# Side-chain changes in a nanobody against a bacterial DUF3303 protein

The target is a bacterial DUF3303 domain-containing protein.

Target sequence: MLYMVVEHFKDAAVLEIYRRFREKGRMMPEGLNYVSSWIDTDMKVCYQLMEAENATLFQRWTENWDDLMEFKIVPVRTSAETAAIVERRRTG

Starting nanobody, numbered sequentially rather than by an antibody scheme: EVQLVESGGGLVQPGRSLTLSCAASGFTVSDYSMGWYRQAPGKQRELVAAIGDDGTDYADSVKGRFTISRDNAKNSIYLQMNSLRPEDTALYYCAAVHLGFGTRYWGQGTQVTVSS

A model of the two together, with the target as the first chain:
Amino acid sequence: MLYMVVEHFKDAAVLEIYRRFREKGRMMPEGLNYVSSWIDTDMKVCYQLMEAENATLFQRWTENWDDLMEFKIVPVRTSAETAAIVERRRTG
Amino acid sequence: EVQLVESGGGLVQPGRSLTLSCAASGFTVSDYSMGWYRQAPGKQRELVAAIGDDGTDYADSVKGRFTISRDNAKNSIYLQMNSLRPEDTALYYCAAVHLGFGTRYWGQGTQVTVSS
């Protein structure tokens, strides 16, 4: 399943976030996959698309970062997947 | 009001077993990613085991020895700890994380001491 991981950076954390990323990468456990991410132009929020079959892995992964940011992790579908679901409900 | 109340800690000899319990109130455990954490003196807190609707996760140091479980009817989670080692000595905390809201709750902890 896909998840939109909304990362709210703590005050003044941006430099340390990118230092840790350069040194250690994203530190993803097996079964948690990075897809893509976008950072707002004020560098306060990252929107990160991830894939996981076992969402408990987010609890382990977020510990590597929770000193620097707060997380809201929302299950998502692509627009194409949503359109297919809506079409089935219309015709069923 | 949200509460997490751990129990079942104590002093045990190496190689023995212990079961920790965590009773939750003020929320439904099946709506949360639930977990057990531990903190030894002078060390950082670490995740031991986690459980949710999608499965379980274990720290490498406890795989094959510890088992997390959930009883939705009792609104509780458990940690079965087998083959205990002195290195497992720590204060063990129950935690609940709502992934979508980012809300996290902690219990007060229960001490586990593994010693001859």
């Amino acid at each position: 399943m896909l998840y939109m991981v909304v990362e709210h950076f703590k005050d003044a954390a941006v430099l340390e976030i990118y230092r840790r990323f350069r040194e250690k990468g994203r530190m993803m456990p097996e079964g948690l996959n990075y897809v893509s991410s976008w950072i707002d132009t004020d560098m306060k929020v990252c929107y990160q698309l991830m894939e996981a079959e076992n969402a408990t892995l987010f609890q382990r992964w977020t510990e590597n970062w929770d000193d620097l940011m707060e997380f809201k992790i929302v299950p998502v579908r692509t627009s194409a997947e949503t359109a297919a679901i809506v079409e089935r409900r219309r015709t069923g | 009001e949200v509460q997490l109340v751990e129990s079942g800690g104590g002093l045990v000899q190496p190689g023995r077993s212990l079961t920790l319990s965590c009773a939750a109130s003020g929320f439904t455990v099946s709506d949360y990613s639930m977990g057990w954490y531990r903190q030894a003196p002078g060390k950082q807190r670490e995740l031991v085991a986690a459980i949710g609707d999608d499965g379980t996760d274990y720290a490498d140091s406890v795989k094959g020895r510890f088992t997390i479980s959930r009883d939705n009817a009792k609104n509780s989670i458990y940690l079965q700890m087998n083959s205990l080692r002195p290195e497992d000595t720590a204060l063990y905390y129950c935690a609940a994380v709502h992934l979508g809201f980012g809300t996290r709750y902690w219990g007060q902890g229960t001490q586990v001491t593994v010693s001859s």

All structures and binding verdicts here are computed predictions, not measurements.

## 1. S33I

The binder with S33I is predicted to bind more avidly than the starting design. In CDR1, S33 hydrogen-bonds to target Q59, whereas I33 rests against A55, T56 and Q59 on the target's helix. That broader packing apparently outweighs two losses: binder Y37's hydrogen bond to target Q59, and binder D57's contact with target L57. S33I is carried forward.

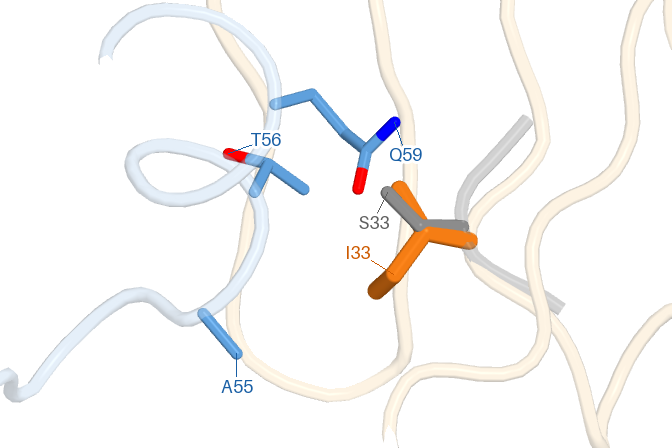
S33I beside target A55, T56 and Q59, with the old side chain gray, the new one orange and target residues blue. Throughout, dashed lines are the polar contacts of just the one model drawn; the text follows the consensus of the predictions, so the two can differ.

## 2. D54G + G100R + F101E

The binder bearing D54G + G100R + F101E is modelled to engage the target more tightly than the best design so far. In CDR3, R100 keeps the backbone hydrogen bond to target I73 and adds packing against V74, which glycine has no side chain to supply. Binder position 101 only grazes target K72 either way, while G54 in CDR2 gives up packing on target N54. The V74 contact is a plausible source of the gain, though no change is isolated. All three are kept.

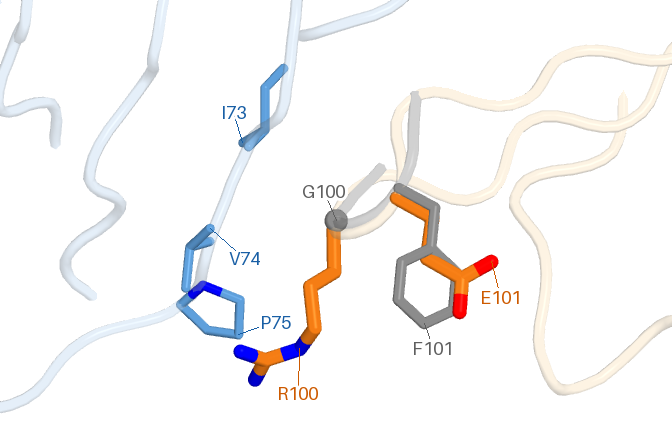
G100R and F101E with target I73, V74 and P75.

## 3. G52Q + Y58A

G52Q + Y58A is expected to weaken the complex, so neither change stays. In CDR2, Q52 lies against target A55 and T56, where glycine made little contact, and A58 retains the backbone hydrogen bond to target R60. The contacts don't explain the loss; crowding at 52 or removal of the aromatic ring might.

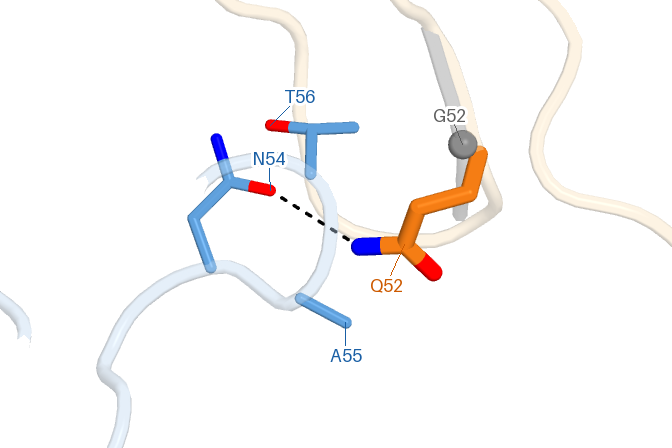
G52Q near target N54, A55 and T56.

## 4. G54D + E101R + G102N

Modelled with the target, G54D + E101R + G102N appears to be a weaker binder and is set aside. D54 regains packing on target N54, and N102 meets target F71 and hydrogen-bonds to its backbone. R101 finds no lasting partner. Reversing the charge near target K72 could be unfavorable, but the added contacts alone would not suggest a loss.

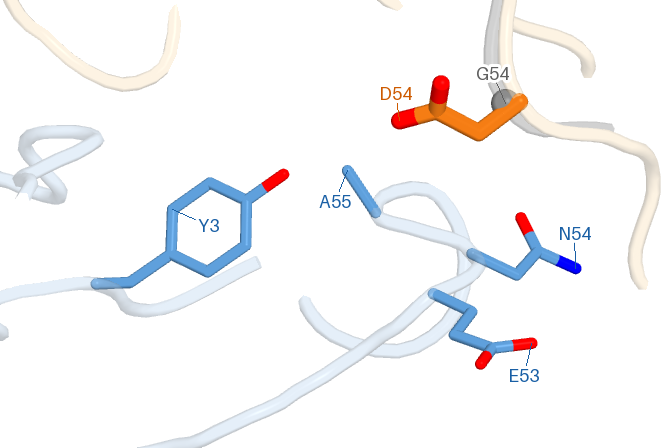
G54D with target Y3, E53, N54 and A55.

## 5. D57S + E101D + R104S

D57S + E101D + R104S seems to diminish predicted affinity sharply and is dropped. This candidate cannot be placed reliably on the target, so its contacts are unknown. In the best design so far, D57 and R104 form salt bridges with target R60 and D66, respectively. Serine can make neither, and losing both is a likely cause.

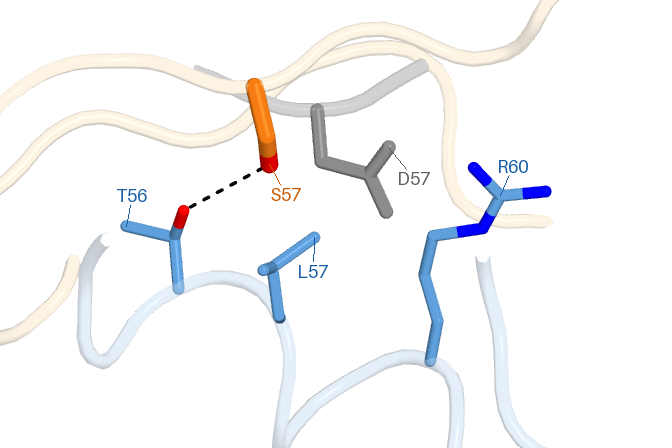
D57S near target T56, L57 and R60.

## 6. I33E + Y58F

Compared with the best design so far, I33E + Y58F is judged far worse in predicted binding. E33 hydrogen-bonds to target T56 and still touches Q59, but loses isoleucine's packing on A55 and T56. F58 keeps its backbone bond to target R60.

CDR2's contacts also shift: G52 and G55 gain backbone bonds to target T56, A50 loses contact with it, and binder T56 loses its bond to target N54. A carboxylate may be costly to bury at 33, although Y58F could share the blame. Neither is kept.

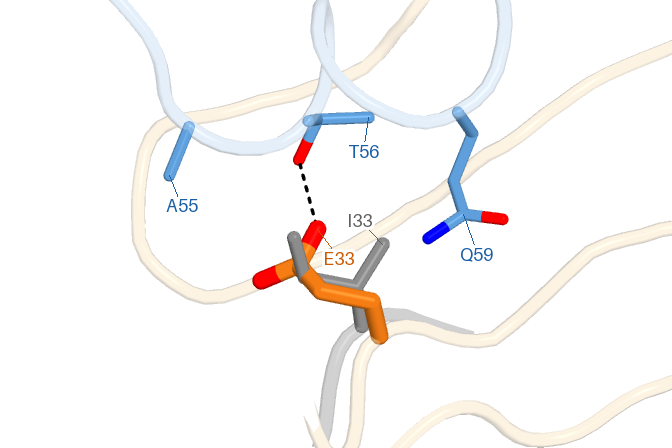
I33E alongside target A55, T56 and Q59.

## 7. D57L + L99K + G102A

The binder with D57L + L99K + G102A is expected to bind far less avidly and is discarded. No dependable binding geometry emerges. D57L removes the charge that pairs with target R60, while L99K puts a charge where leucine nestled against hydrophobic target F58 and I73. Either could be damaging, and G102A's share is unknown.

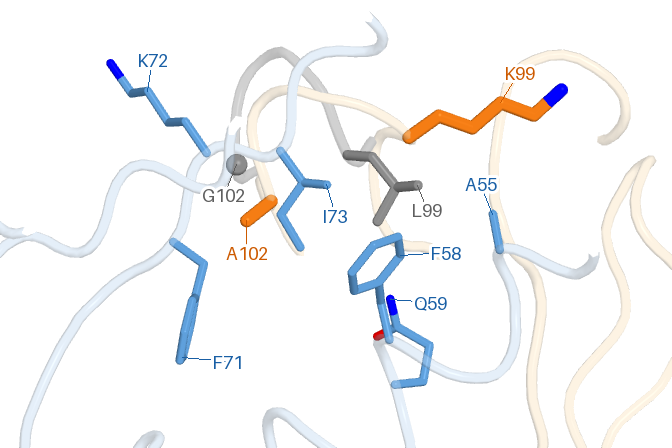
L99K and G102A laid onto the earlier design's pose, with target A55, F58, Q59, F71, K72 and I73.

## 8. I33G + V97S + R100S

The binder bearing I33G + V97S + R100S is predicted to engage far less tightly, and its placement is uncertain. The changes strip away side chains that covered the target: I33 on A55, T56 and Q59, V97 on Q59, and R100 on V74. Glycine and serine probably leave too little packing surface. The best design so far stands.

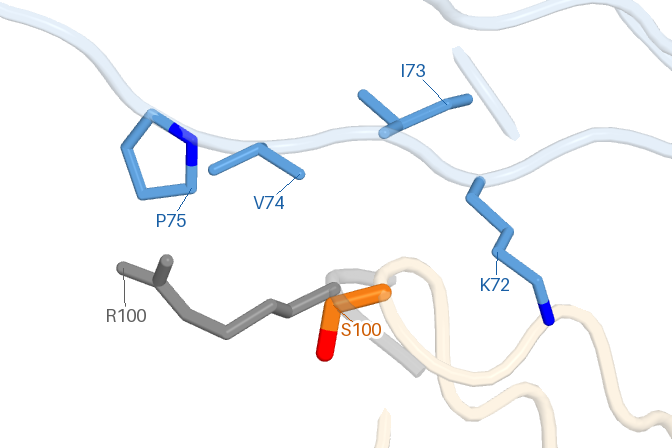
R100S with target K72, I73, V74 and P75.

## 9. L99M + R104T

L99M + R104T is expected to leave the complex about as stable, and is not adopted. M99 preserves leucine's packing on target F58 and I73 and the backbone bond to I73, and also reaches A55. T104 loses the salt bridge to target D66. Either that bridge matters little or methionine's extra contact compensates.

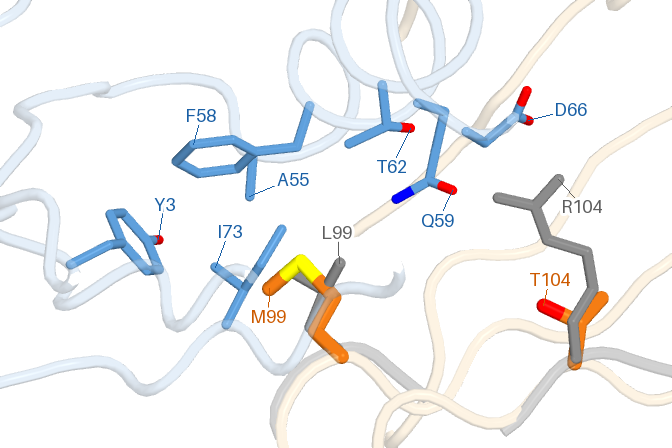
L99M and R104T with target residues including A55, F58, D66 and I73.

## 10. G54E + V97Q + R100G

In the modelled complex, G54E + V97Q + R100G looks like a much weaker binder and goes no further. G100 keeps the backbone bond to target I73 but loses V74. Q97 adds a hydrogen bond to target Q59, while binder L47 loses its packing there. E54 only skims target Y3, E53 and N54. The new polar bond seems a poor exchange for the lost packing.

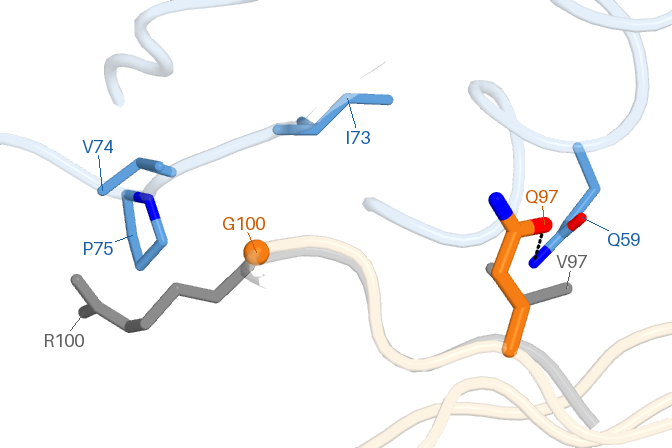
R100G and V97Q near target Q59, I73, V74 and P75.

## 11. A50Y + G102M

A50Y + G102M seems to cut computed affinity greatly, so both changes are left behind. The model settles on no trustworthy arrangement. Binder A50 sat against target T56, and G102 lightly brushed target F71 and K72. Much larger side chains may not fit at one or both positions.

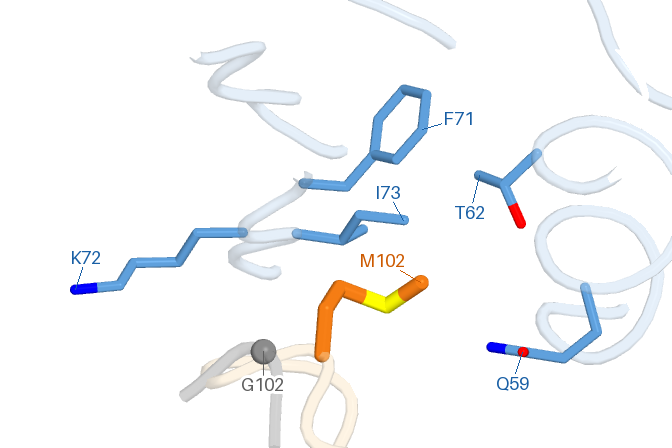
G102M with target Q59, T62, F71, K72 and I73.

## 12. Y58F + G102N

Set against the best design so far, Y58F + G102N has far worse predicted binding and is not kept. F58 preserves the backbone bond to target R60, and N102 again adds packing and a hydrogen bond at target F71. These contacts don't account for the drop. Each change appeared in an earlier losing candidate, so the missing tyrosine hydroxyl and the lost glycine flexibility are both suspects.

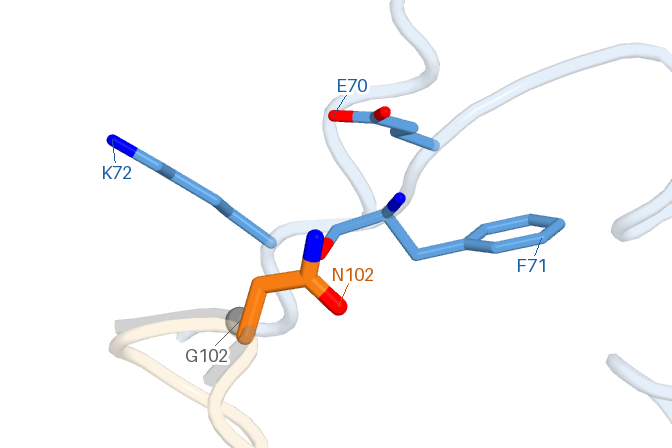
G102N beside target E70, F71 and K72.

## 13. R100K + E101S

The binder with R100K + E101S is predicted to bind about as avidly as the best design so far, which stays in place. Like arginine, K100 bonds through its backbone to target I73 and lies against V74, suggesting that either long, basic side chain serves. S101, like glutamate, hardly meets target K72, so a negative charge there seems dispensable.

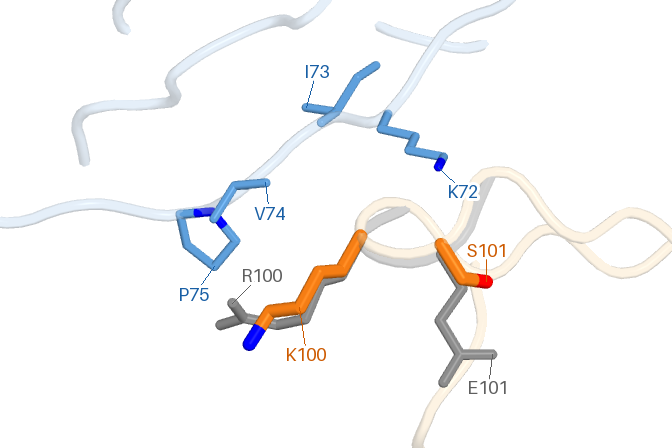
R100K and E101S alongside target K72, I73, V74 and P75.

## 14. I33E + A50G + G52L

I33E + A50G + G52L is expected to weaken the complex severely and is dropped. There is no reliable bound structure, but all three original residues lay by target T56. Adding charge at 33, removing the methyl at 50 and adding bulk at 52 plausibly spoils the fit around that helix.

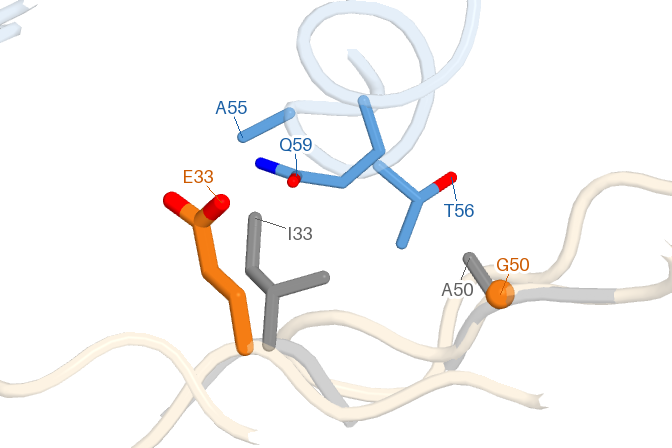
I33E and A50G overlaid on the earlier design's pose, with target A55, T56 and Q59.

## 15. G55T + R100D + R104Y

Modelled with the target, G55T + R100D + R104Y appears to bind far more weakly and is not retained. Its position on the target is unresolved. Short, acidic D100 is probably a poor substitute for arginine against target V74, and Y104 cannot form the salt bridge to target D66. T55 might also strain CDR2, where glycine only skirted target N54 and T56.

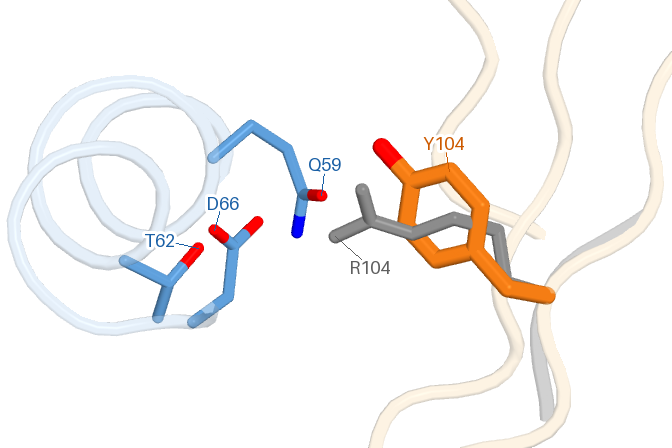
R104Y placed on the earlier design's pose, with target Q59, T62 and D66.

## 16. G54S + T56H

G54S + T56H seems to enhance predicted affinity, and both changes are carried forward. Where G54 had only glancing contacts, S54 hydrogen-bonds to the backbone of target A55. H56 keeps threonine's backbone bond to target N54. A small hydroxyl suits the exposed backbone at the start of a helix, which may explain the gain, though histidine could contribute.

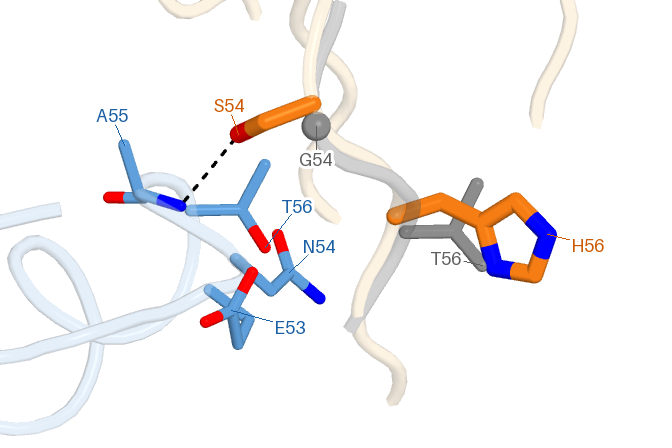
G54S and T56H near target E53, N54, A55 and T56.

## 17. I33V + V97W

Compared with the new best design so far, I33V + V97W is judged worse in predicted binding and is set aside. V33 holds target A55 and T56 but no longer reaches Q59. W97 extends beyond Q59 to target F58, T62 and I73. Binder Y37 regains its hydrogen bond to target Q59, while S54 loses its bond to target A55. The large ring may nudge the binder out of its earlier fit, or the shorter side chain at 33 may be responsible.

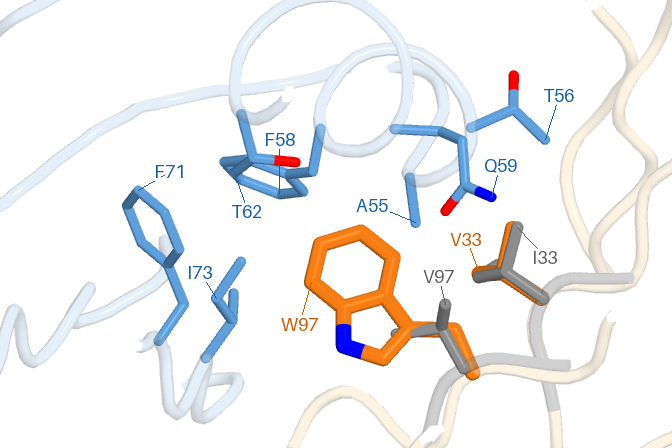
I33V and V97W with target residues including A55, T56, F58, Q59, T62 and I73.

## 18. G52F + D57L + L99W

The binder with G52F + D57L + L99W is expected to bind far less avidly and is discarded. It yields no convincing docked arrangement. D57L forfeits the salt bridge to target R60, while F52 may crowd target T56 and W99 may overfill leucine's place against target F58 and I73.

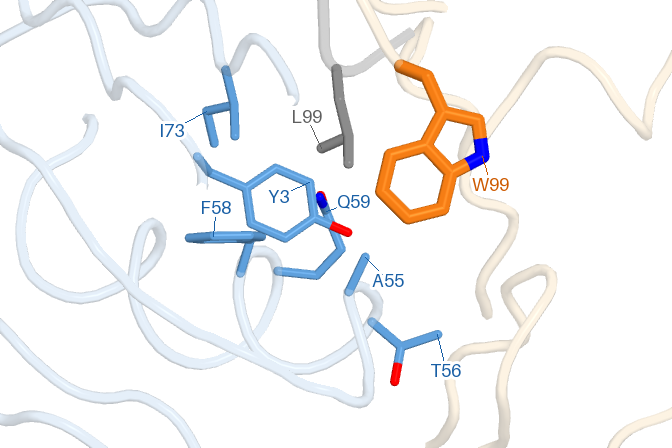
L99W superposed on the earlier design's pose, with target Y3, A55, T56, F58, Q59 and I73.

## The overall best design

Candidate 16 ranks highest, with far better predicted binding than the start. It carries S33I + D54S + T56H + G100R + F101E.

Final sequence: EVQLVESGGGLVQPGRSLTLSCAASGFTVSDYIMGWYRQAPGKQRELVAAIGDSGHDYADSVKGRFTISRDNAKNSIYLQMNSLRPEDTALYYCAAVHLREGTRYWGQGTQVTVSS

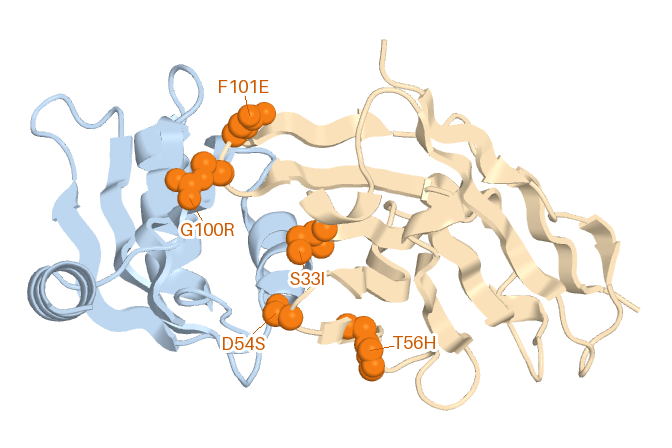
The whole final complex, with the target pale blue, the binder pale orange and side chains that differ from the start as orange spheres.

## What this target wants from a binder

Along the target's A55–E63 helix, the predictions favor moderately sized hydrophobic side chains. Binder I33, the only change tested alone, covers target A55, T56 and Q59, supported by binder L47, A50 and V97. CDR2 supplies polar partners: a small hydroxyl at 54 for the backbone of target A55, an acid at 57 for target R60, and backbone bonds from H56 and Y58 to target N54 and R60.

Along the target's F71–P75 strand, they favor backbone pairing between binder 99–100 and target I73. Leucine or methionine suits 99, and arginine or lysine at 100 reaches target V74. Binder positions 101 and 104 look more tolerant; R104 ends up hydrogen-bonded to target Q59 rather than paired with D66.

The predictions disfavor charge at binder 33 or 99, bulk at 50, 52 or 97, short side chains at 100, and replacing D57, Y58 or G102. These warnings all come from combined changes, so each is tentative. Several candidates gain contacts yet rank lower, so favor additions that preserve the existing packing.